# Mutating a nanobody against a GYD domain protein

The nanobody in this study covers a mostly helical, largely nonpolar surface of a GYD domain-containing protein from an Anaerolineae bacterium. All structures and binding outcomes here are computed predictions rather than measurements.

Target: MTRYFVQGTYTAEGVKRLIKDGGSGRQESASQLFAAAGGSLECLYFSSVGPSYYIIIDMPDKESAMAIAATGVVNGTITVDQVVELLTPVEMDEAIKKTPLYHSLEK

Starting nanobody: QVQLQESGGGLVQAGGSLRLSCTYSGQTSSILLLGWFRQAPGKERETVATIGVSIPLIQYADAVKGRFTISRDNAKDTVYLEMNSLKPEDTAVYYCASVNLNRGNTFHVNWGQGTQVTVSS

In silico complex, binder last:
Amino acid sequence: MTRYFVQGTYTAEGVKRLIKDGGSGRQESASQLFAAAGGSLECLYFSSVGPSYYIIIDMPDKESAMAIAATGVVNGTITVDQVVELLTPVEMDEAIKKTPLYHSLEK
Amino acid sequence: QVQLQESGGGLVQAGGSLRLSCTYSGQTSSILLLGWFRQAPGKERETVATIGVSIPLIQYADAVKGRFTISRDNAKDTVYLEMNSLKPEDTAVYYCASVNLNRGNTFHVNWGQGTQVTVSS
Repeated sequence: MTRYFVQGTYTAEGVKRLIKDGGSGRQESASQLFAAAGGSLECLYFSSVGPSYYIIIDMPDKESAMAIAATGVVNGTITVDQVVELLTPVEMDEAIKKTPLYHSLEK
Repeated sequence: QVQLQESGGGLVQAGGSLRLSCTYSGQTSSILLLGWFRQAPGKERETVATIGVSIPLIQYADAVKGRFTISRDNAKDTVYLEMNSLKPEDTAVYYCASVNLNRGNTFHVNWGQGTQVTVSS
């Protein structure tokens, strides 16, 4: 399981559907989609000043995450603007132990 | 790129059935999603059904739920749309499409040329 941050934008059609479903309705439907793909929606936030959305998801792999995003893209409701693989603080501690910088500091 | 070719369209009476086929070729290993879309005259293209390649996710537009079925045959690189209980409002050009993951984590949508479906009352 790998955590991803996704930032994107609702299209005009996407905003119409968001208004109809509401933010909590959108969270529920998105949670069901990610669960169907073997993952989960950790959080969903909306921009207070524009049609942007921000999610953190936990997925088996990147292809599964991108396949879910692809459904919204082809439906014409969203764009995907940024996808970033995330580390928790504990995972970051482990990554630091493996980097050249960490080994350099030991000297 | 992915090349897509639809077939199976035609004229059918209301209540009738049709099966659309779409063969795809090219960079097929990068396909995330396949789908059927339709466009009636003077209207925007709309999603009919989608099917995931790497995940078993199938979605339908509300207007076709219970009447249409999307399926895939991996051995033939073919996606199908079984259309039952057809209505005059199903009259449209039907397009097959793929969504591919490009380098840099962007999407590219490849479209077929379309096949006409006409449902007479």

Numbering runs sequentially along each chain, not by an antibody scheme. Residues belong to the nanobody unless marked as the target's. Each mutant is made from, and compared with, the working design, meaning the best so far.

## L33→I/I55→F

Problem: What do L33→I in CDR1 and I55→F in CDR2 do?

Solution: They are predicted to impair binding. I33 keeps leucine's contacts with target A70 and T71 and adds A67, while F55 meets the same residues as isoleucine. The contacts do not explain the decline.

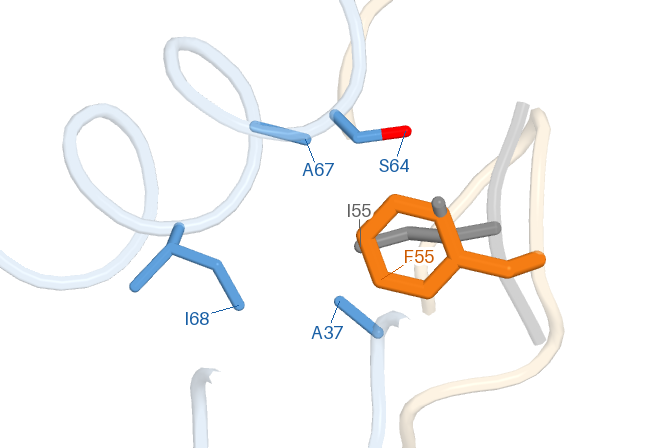
I55→F beside target A37, S64, A67 and I68, with the old side chain gray, the new one orange and the target blue. The close-ups each come from a single predicted structure, whose polar contacts are dashed; the text follows the consensus of the predictions, so the two can differ.

## V99→I/L101→F

Problem: How does CDR3 take the larger side chains of V99→I/L101→F?

Solution: The mutant ranks about level and is set aside. I99 holds target V74 but loses A70, F101 adds target K62 to M66, and Q59 reaches target T71. Gains and losses may cancel.

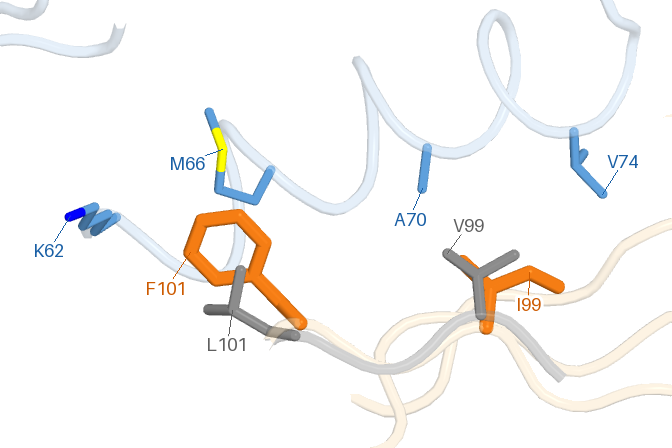
V99→I/L101→F with target K62, M66, A70 and V74.

## L57→K/F107→V

Problem: What follows from L57→K in CDR2 with F107→V in CDR3?

Solution: A much weaker binder is expected, and the model cannot place it reliably. F107 lay against target M66, A69, A70, V73 and V80, while L57 grazed target L33, I68 and T71. Valine may underfill the first patch, and lysine's charge may suit the second poorly.

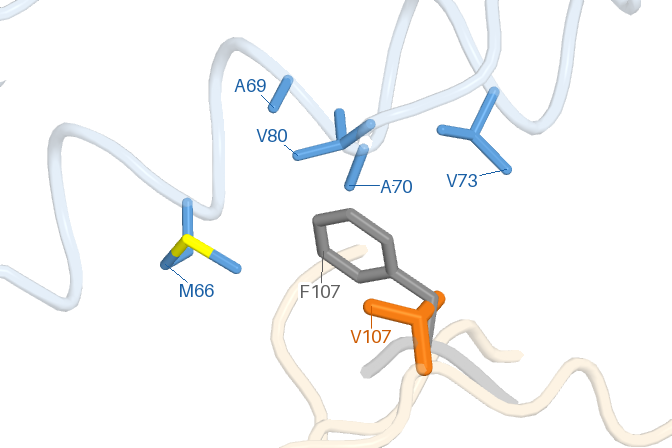
F107→V, laid onto the earlier design's pose, with target M66, A69, A70, V73 and V80.

## N105→E/F107→I

Problem: Does N105→E/F107→I in CDR3 change the ranking?

Solution: Hardly, so the working design stays. N105's hydrogen bond to target K62 gives way to a glancing glutamate contact, but the G104 backbone now bonds to that lysine, perhaps compensating. I107 covers phenylalanine's patch except for target V80.

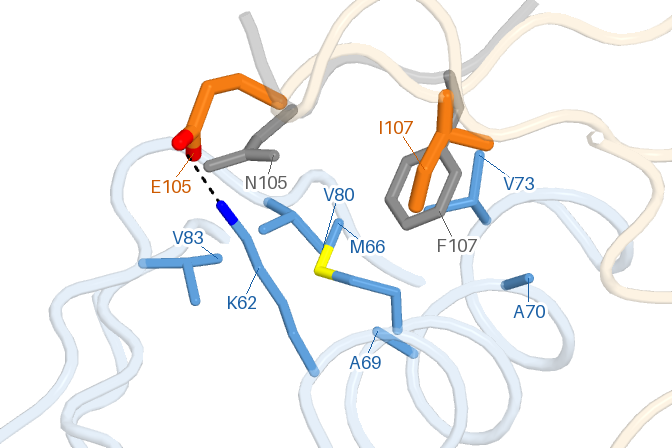
N105→E/F107→I with target K62, M66, A69, A70, V73, V80 and V83.

## L33→K/L57→V

Problem: How does L33→K in CDR1 fare alongside L57→V in CDR2?

Solution: The pair ranks far lower, with no dependable binding arrangement. Leucine 33 rested against target A70 and T71, which offer lysine no opposite charge. Burying that charge is a plausible cost, though shortening residue 57 may also matter.

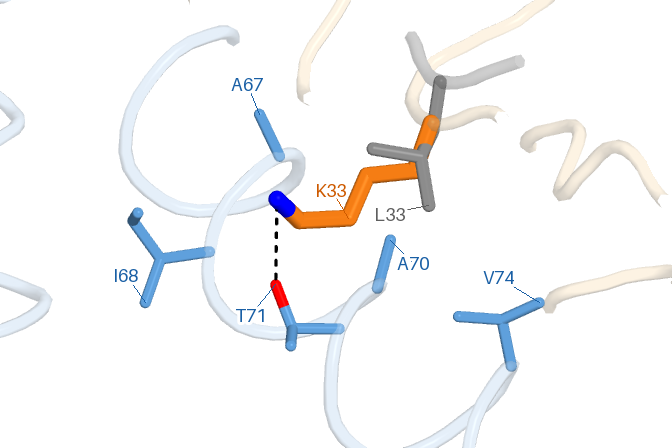
L33→K with target A67, I68, A70, T71 and V74.

## I55→Y/F107→L

Problem: What comes of I55→Y in CDR2 with F107→L in CDR3?

Solution: Binding is predicted to be impaired. Y55 hydrogen-bonds to the target backbone at A36 and A37 but gives up isoleucine's contacts with target A67 and I68. Since L107 retains phenylalanine's partners, the tyrosine is the likelier cause.

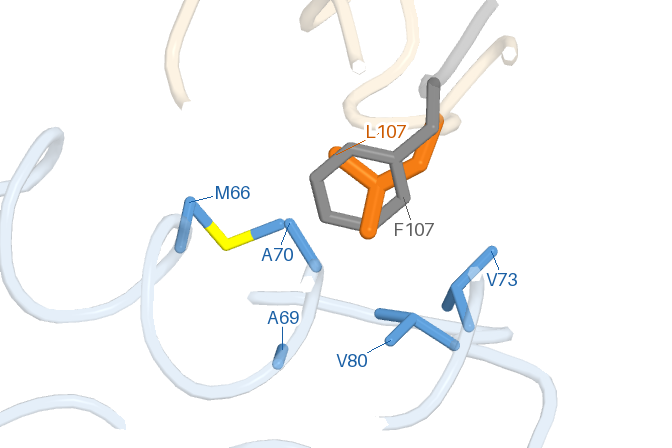
F107→L with target M66, A69, A70, V73 and V80.

## L33→V/V99→P

Problem: Where does L33→V in CDR1 with V99→P in CDR3 rank?

Solution: It ranks lower. V33 adds target A67, P99 keeps target A70 and V74, and L32 gains target A70. No contact loss accounts for this, though proline may strain the backbone.

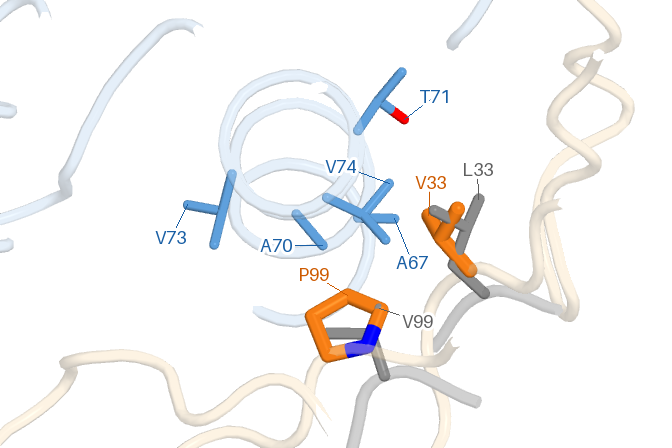
L33→V/V99→P with target A67, A70, T71, V73 and V74.

## S54→T/L57→G

Problem: What is the effect of S54→T/L57→G, both in CDR2?

Solution: This mutant is expected to be a far weaker binder. T54 meets target E63 and A67, where serine only brushed E63, but G57 has no lasting contact. Removing leucine's side chain may cost nonpolar cover and loosen the loop.

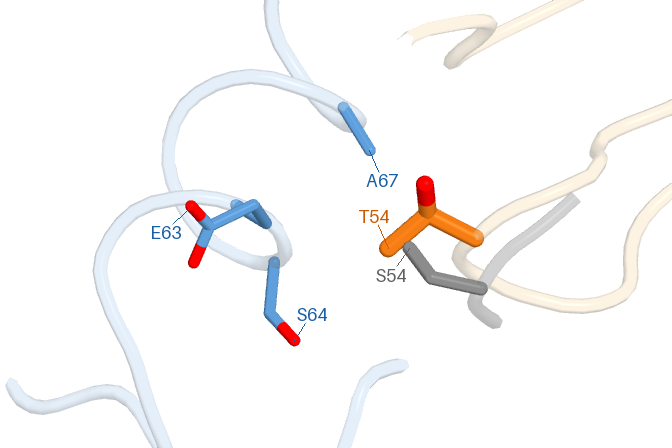
S54→T with target E63, S64 and A67.

## S54→K/N105→D

Problem: What do the new charges of S54→K in CDR2 and N105→D in CDR3 do?

Solution: They are predicted to improve binding, and the mutant becomes the working design. D105 replaces the hydrogen bond to target K62 with a salt bridge, and K54 lies against the acidic target E63. Both complement nearby charges, so either could contribute.

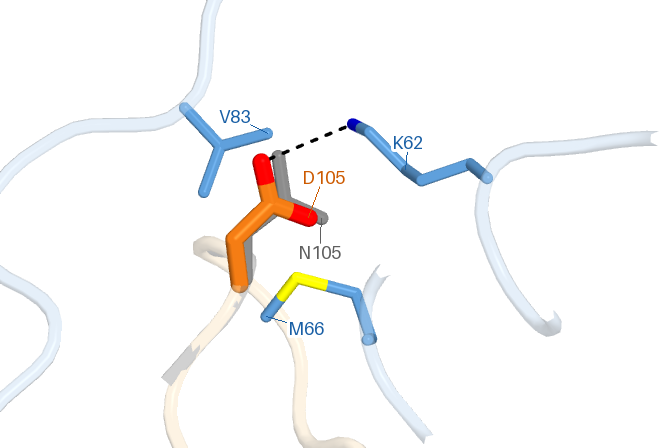
N105→D with target K62, M66 and V83.

## L32→N/F107→I

Problem: How does L32→N in CDR1 combine with F107→I in CDR3?

Solution: The ranking falls sharply, and the complex cannot be modelled with confidence. L32 sat against target E63, M66 and A67. Because I107 was tolerated earlier, suspicion falls on asparagine, a polar substitute for that leucine.

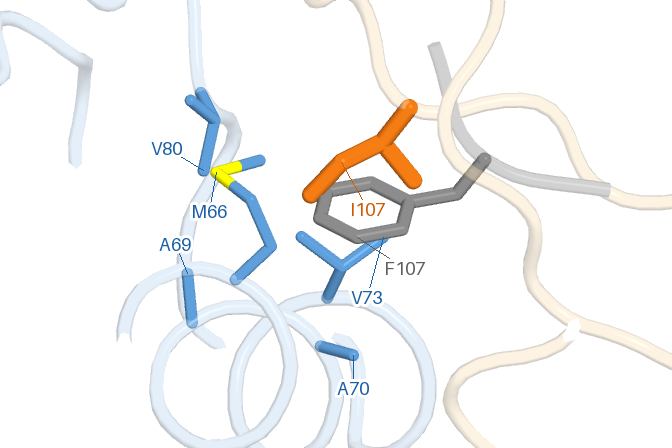
F107→I with target M66, A69, A70, V73 and V80.

## L32→I/V99→Y

Problem: What happens with L32→I in CDR1 and V99→Y in CDR3?

Solution: A large impairment of binding is predicted. I32 keeps leucine's partners, but Y99 loses target A70. Nearby, F107 leaves target V80, while L101 and D105 gain target E63 and V83, respectively. The bulky ring may displace CDR3, although I32 could share the blame.

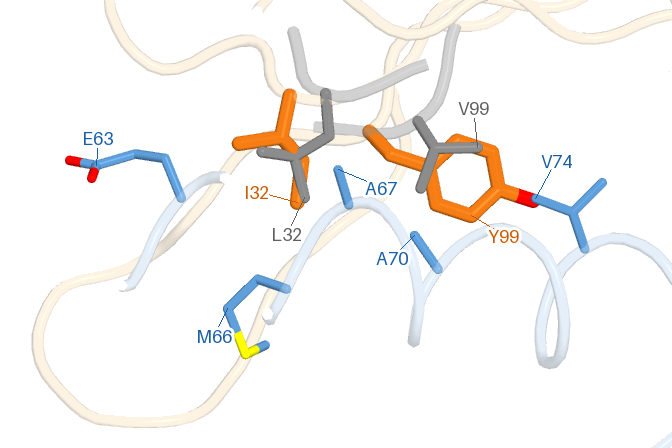
L32→I/V99→Y with target E63, M66, A67, A70 and V74.

## G52→T/F107→L

Problem: How does G52→T in CDR2 fare with F107→L in CDR3?

Solution: The mutant ranks higher and is carried forward. T52 reaches target A67, where glycine had no stable contact, and L107 holds target M66, A69, A70 and V73 without V80. The new contact may help offset I55 leaving target A67 and I68, and E44 approaching the like-charged target E13.

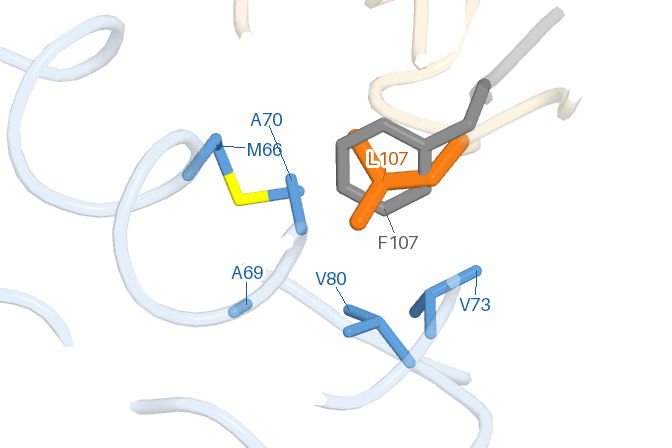
F107→L with target M66, A69, A70, V73 and V80.

## T52→D/L57→F

Problem: What does T52→D/L57→F do in CDR2?

Solution: Predicted binding is essentially unchanged, so neither mutation is kept. F57 spreads from target L33 to A36, A37 and I68, and I55 regains target A67 and I68. Perhaps balancing this, D52 only skims target A67, and L107 loses target A70.

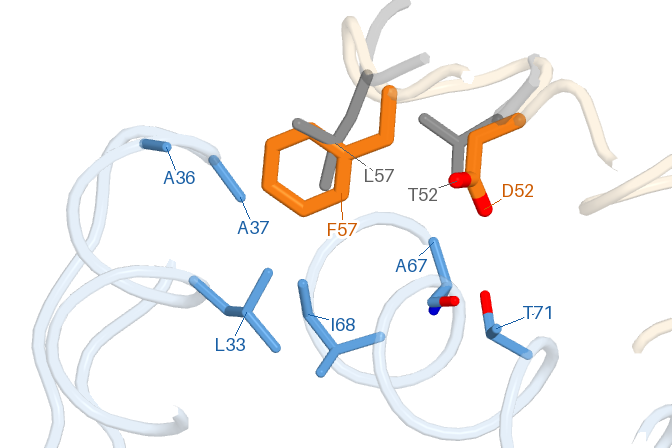
T52→D/L57→F with target L33, A36, A37, A67, I68 and T71.

## L32→F/L107→M

Problem: What results from L32→F in CDR1 and L107→M in CDR3?

Solution: The expected binder is much weaker. F32 keeps leucine's partners and M107 adds target V80, while D105 loses its packing against target K62. These modest shifts do not explain so large a fall.

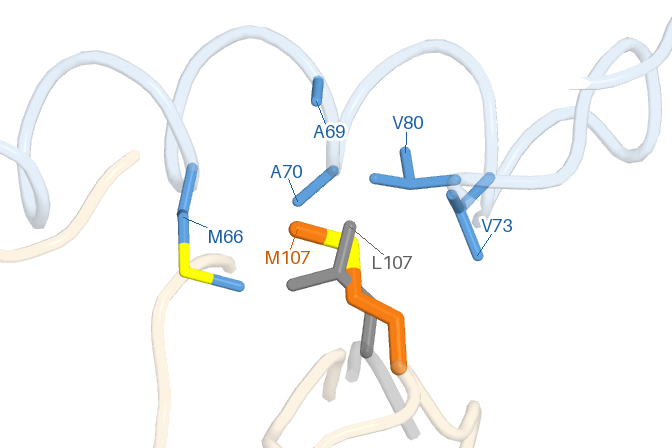
L107→M with target M66, A69, A70, V73 and V80.

## T50→I/L57→I

Problem: How does CDR2 respond to T50→I/L57→I?

Solution: A stronger binder is expected, and it becomes the working design. Threonine 50 scarcely reached target V74, whereas isoleucine settles against T71 and V74. Residue 57 shifts from target L33 to A36 and A37, and E44 is no longer close to target E13. Fuller nonpolar packing is a likely reason.

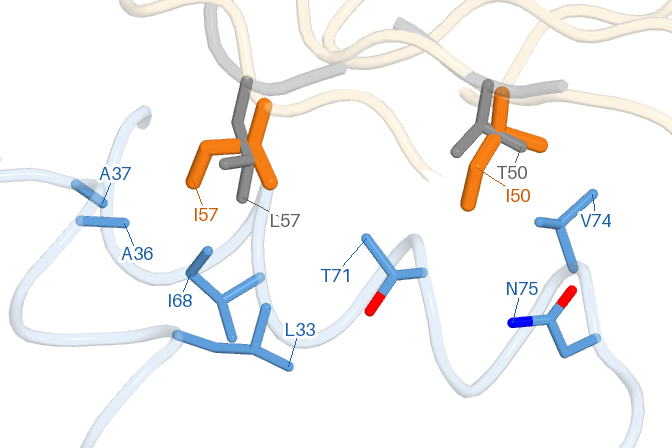
T50→I/L57→I with target L33, A36, A37, I68, T71 and V74.

## V53→T/I55→V

Problem: Does V53→T/I55→V in CDR2 make a difference?

Solution: It ranks about the same and is not adopted. Residue 53 stays clear of the target, while V55 keeps target A37 and adds S64. I57 trades target A37 for L33 and I68, T52 leaves target A67, and K54 loses a salt bridge to target D61, with little net effect.

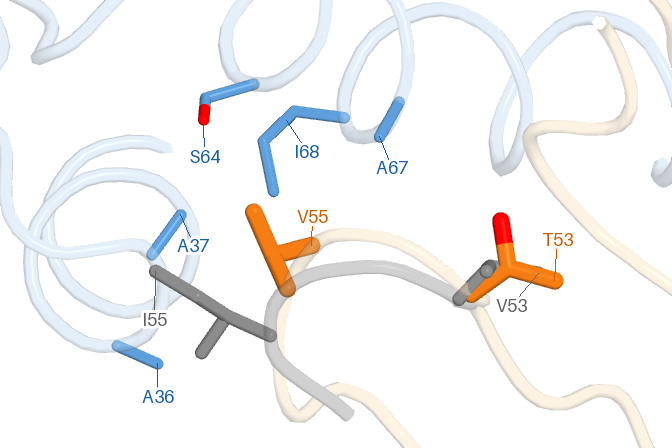
V53→T/I55→V with target A36, A37, S64, A67 and I68.

## T52→V/V99→M

Problem: What do T52→V in CDR2 and V99→M in CDR3 bring?

Solution: They lower the ranking. M99 adds target V73 and Q59 hydrogen-bonds to target N75, but V52 loosens from target A67, L107 loses target A69, and K54's bridge to target D61 breaks. The longer methionine may disturb its neighbors.

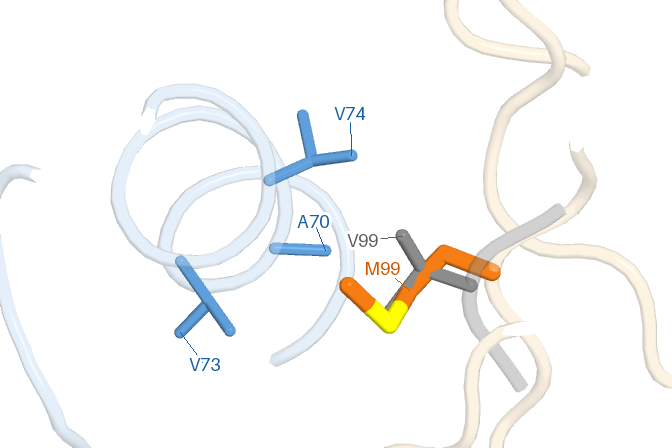
V99→M with target A70, V73 and V74.

## T28→I/H108→V

Problem: What about T28→I in CDR1 with H108→V in CDR3?

Solution: Binding is predicted to stay much the same, and the working design stands. Neither position holds a contact with the target before or after, which probably explains the indifference.

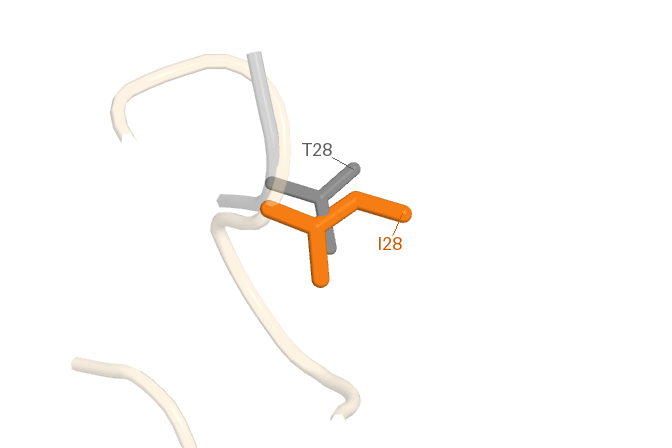
T28→I, with no target residue close enough to draw.

## What this target wants from a binder

The best design carries T50→I/G52→T/S54→K/L57→I/N105→D/F107→L. It ranks far higher than the start, and its interface is predicted with confidence.

Final nanobody: QVQLQESGGGLVQAGGSLRLSCTYSGQTSSILLLGWFRQAPGKERETVAIITVKIPIIQYADAVKGRFTISRDNAKDTVYLEMNSLKPEDTAVYYCASVNLNRGDTLHVNWGQGTQVTVSS

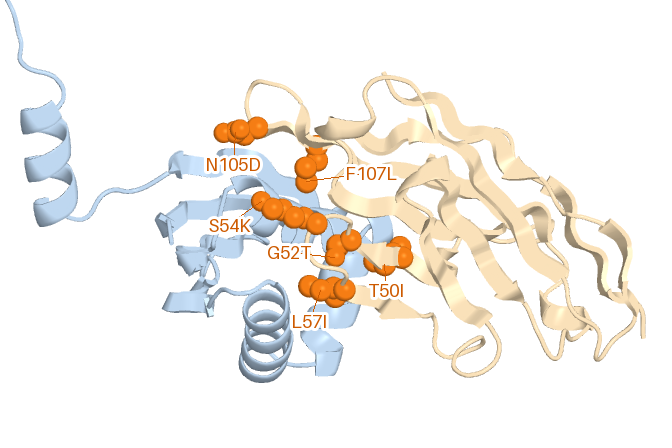
The whole final complex, with the target pale blue, the nanobody pale orange and the side chains that differ from the start as orange spheres.

The predictions favor nonpolar cover of the target helix from M66 to V74, supplied by L32, L33, F37, I50, V99, L101 and L107. T52 adds a contact with target A67, and framework T47 hydrogen-bonds to target N75. Beside that helix, I55 meets target A37 and I57 meets target A36 and A37. At the rim, the predictions favor complementary charges: K54 for target D61 and D105 for target K62.

Mutations came in pairs, so single-position preferences are inferences. Leucine looks best at 32 and 33, where every replacement was part of a lower-ranking mutant. Valine or isoleucine suits 55 and 99, while leucine, isoleucine or phenylalanine can serve at 57 and 107. The predictions argue against aromatic rings at 55, tyrosine, methionine or proline at 99, lysine or a small residue at 57, and valine or methionine at 107. Fit appears to matter more than simply touching more of the target.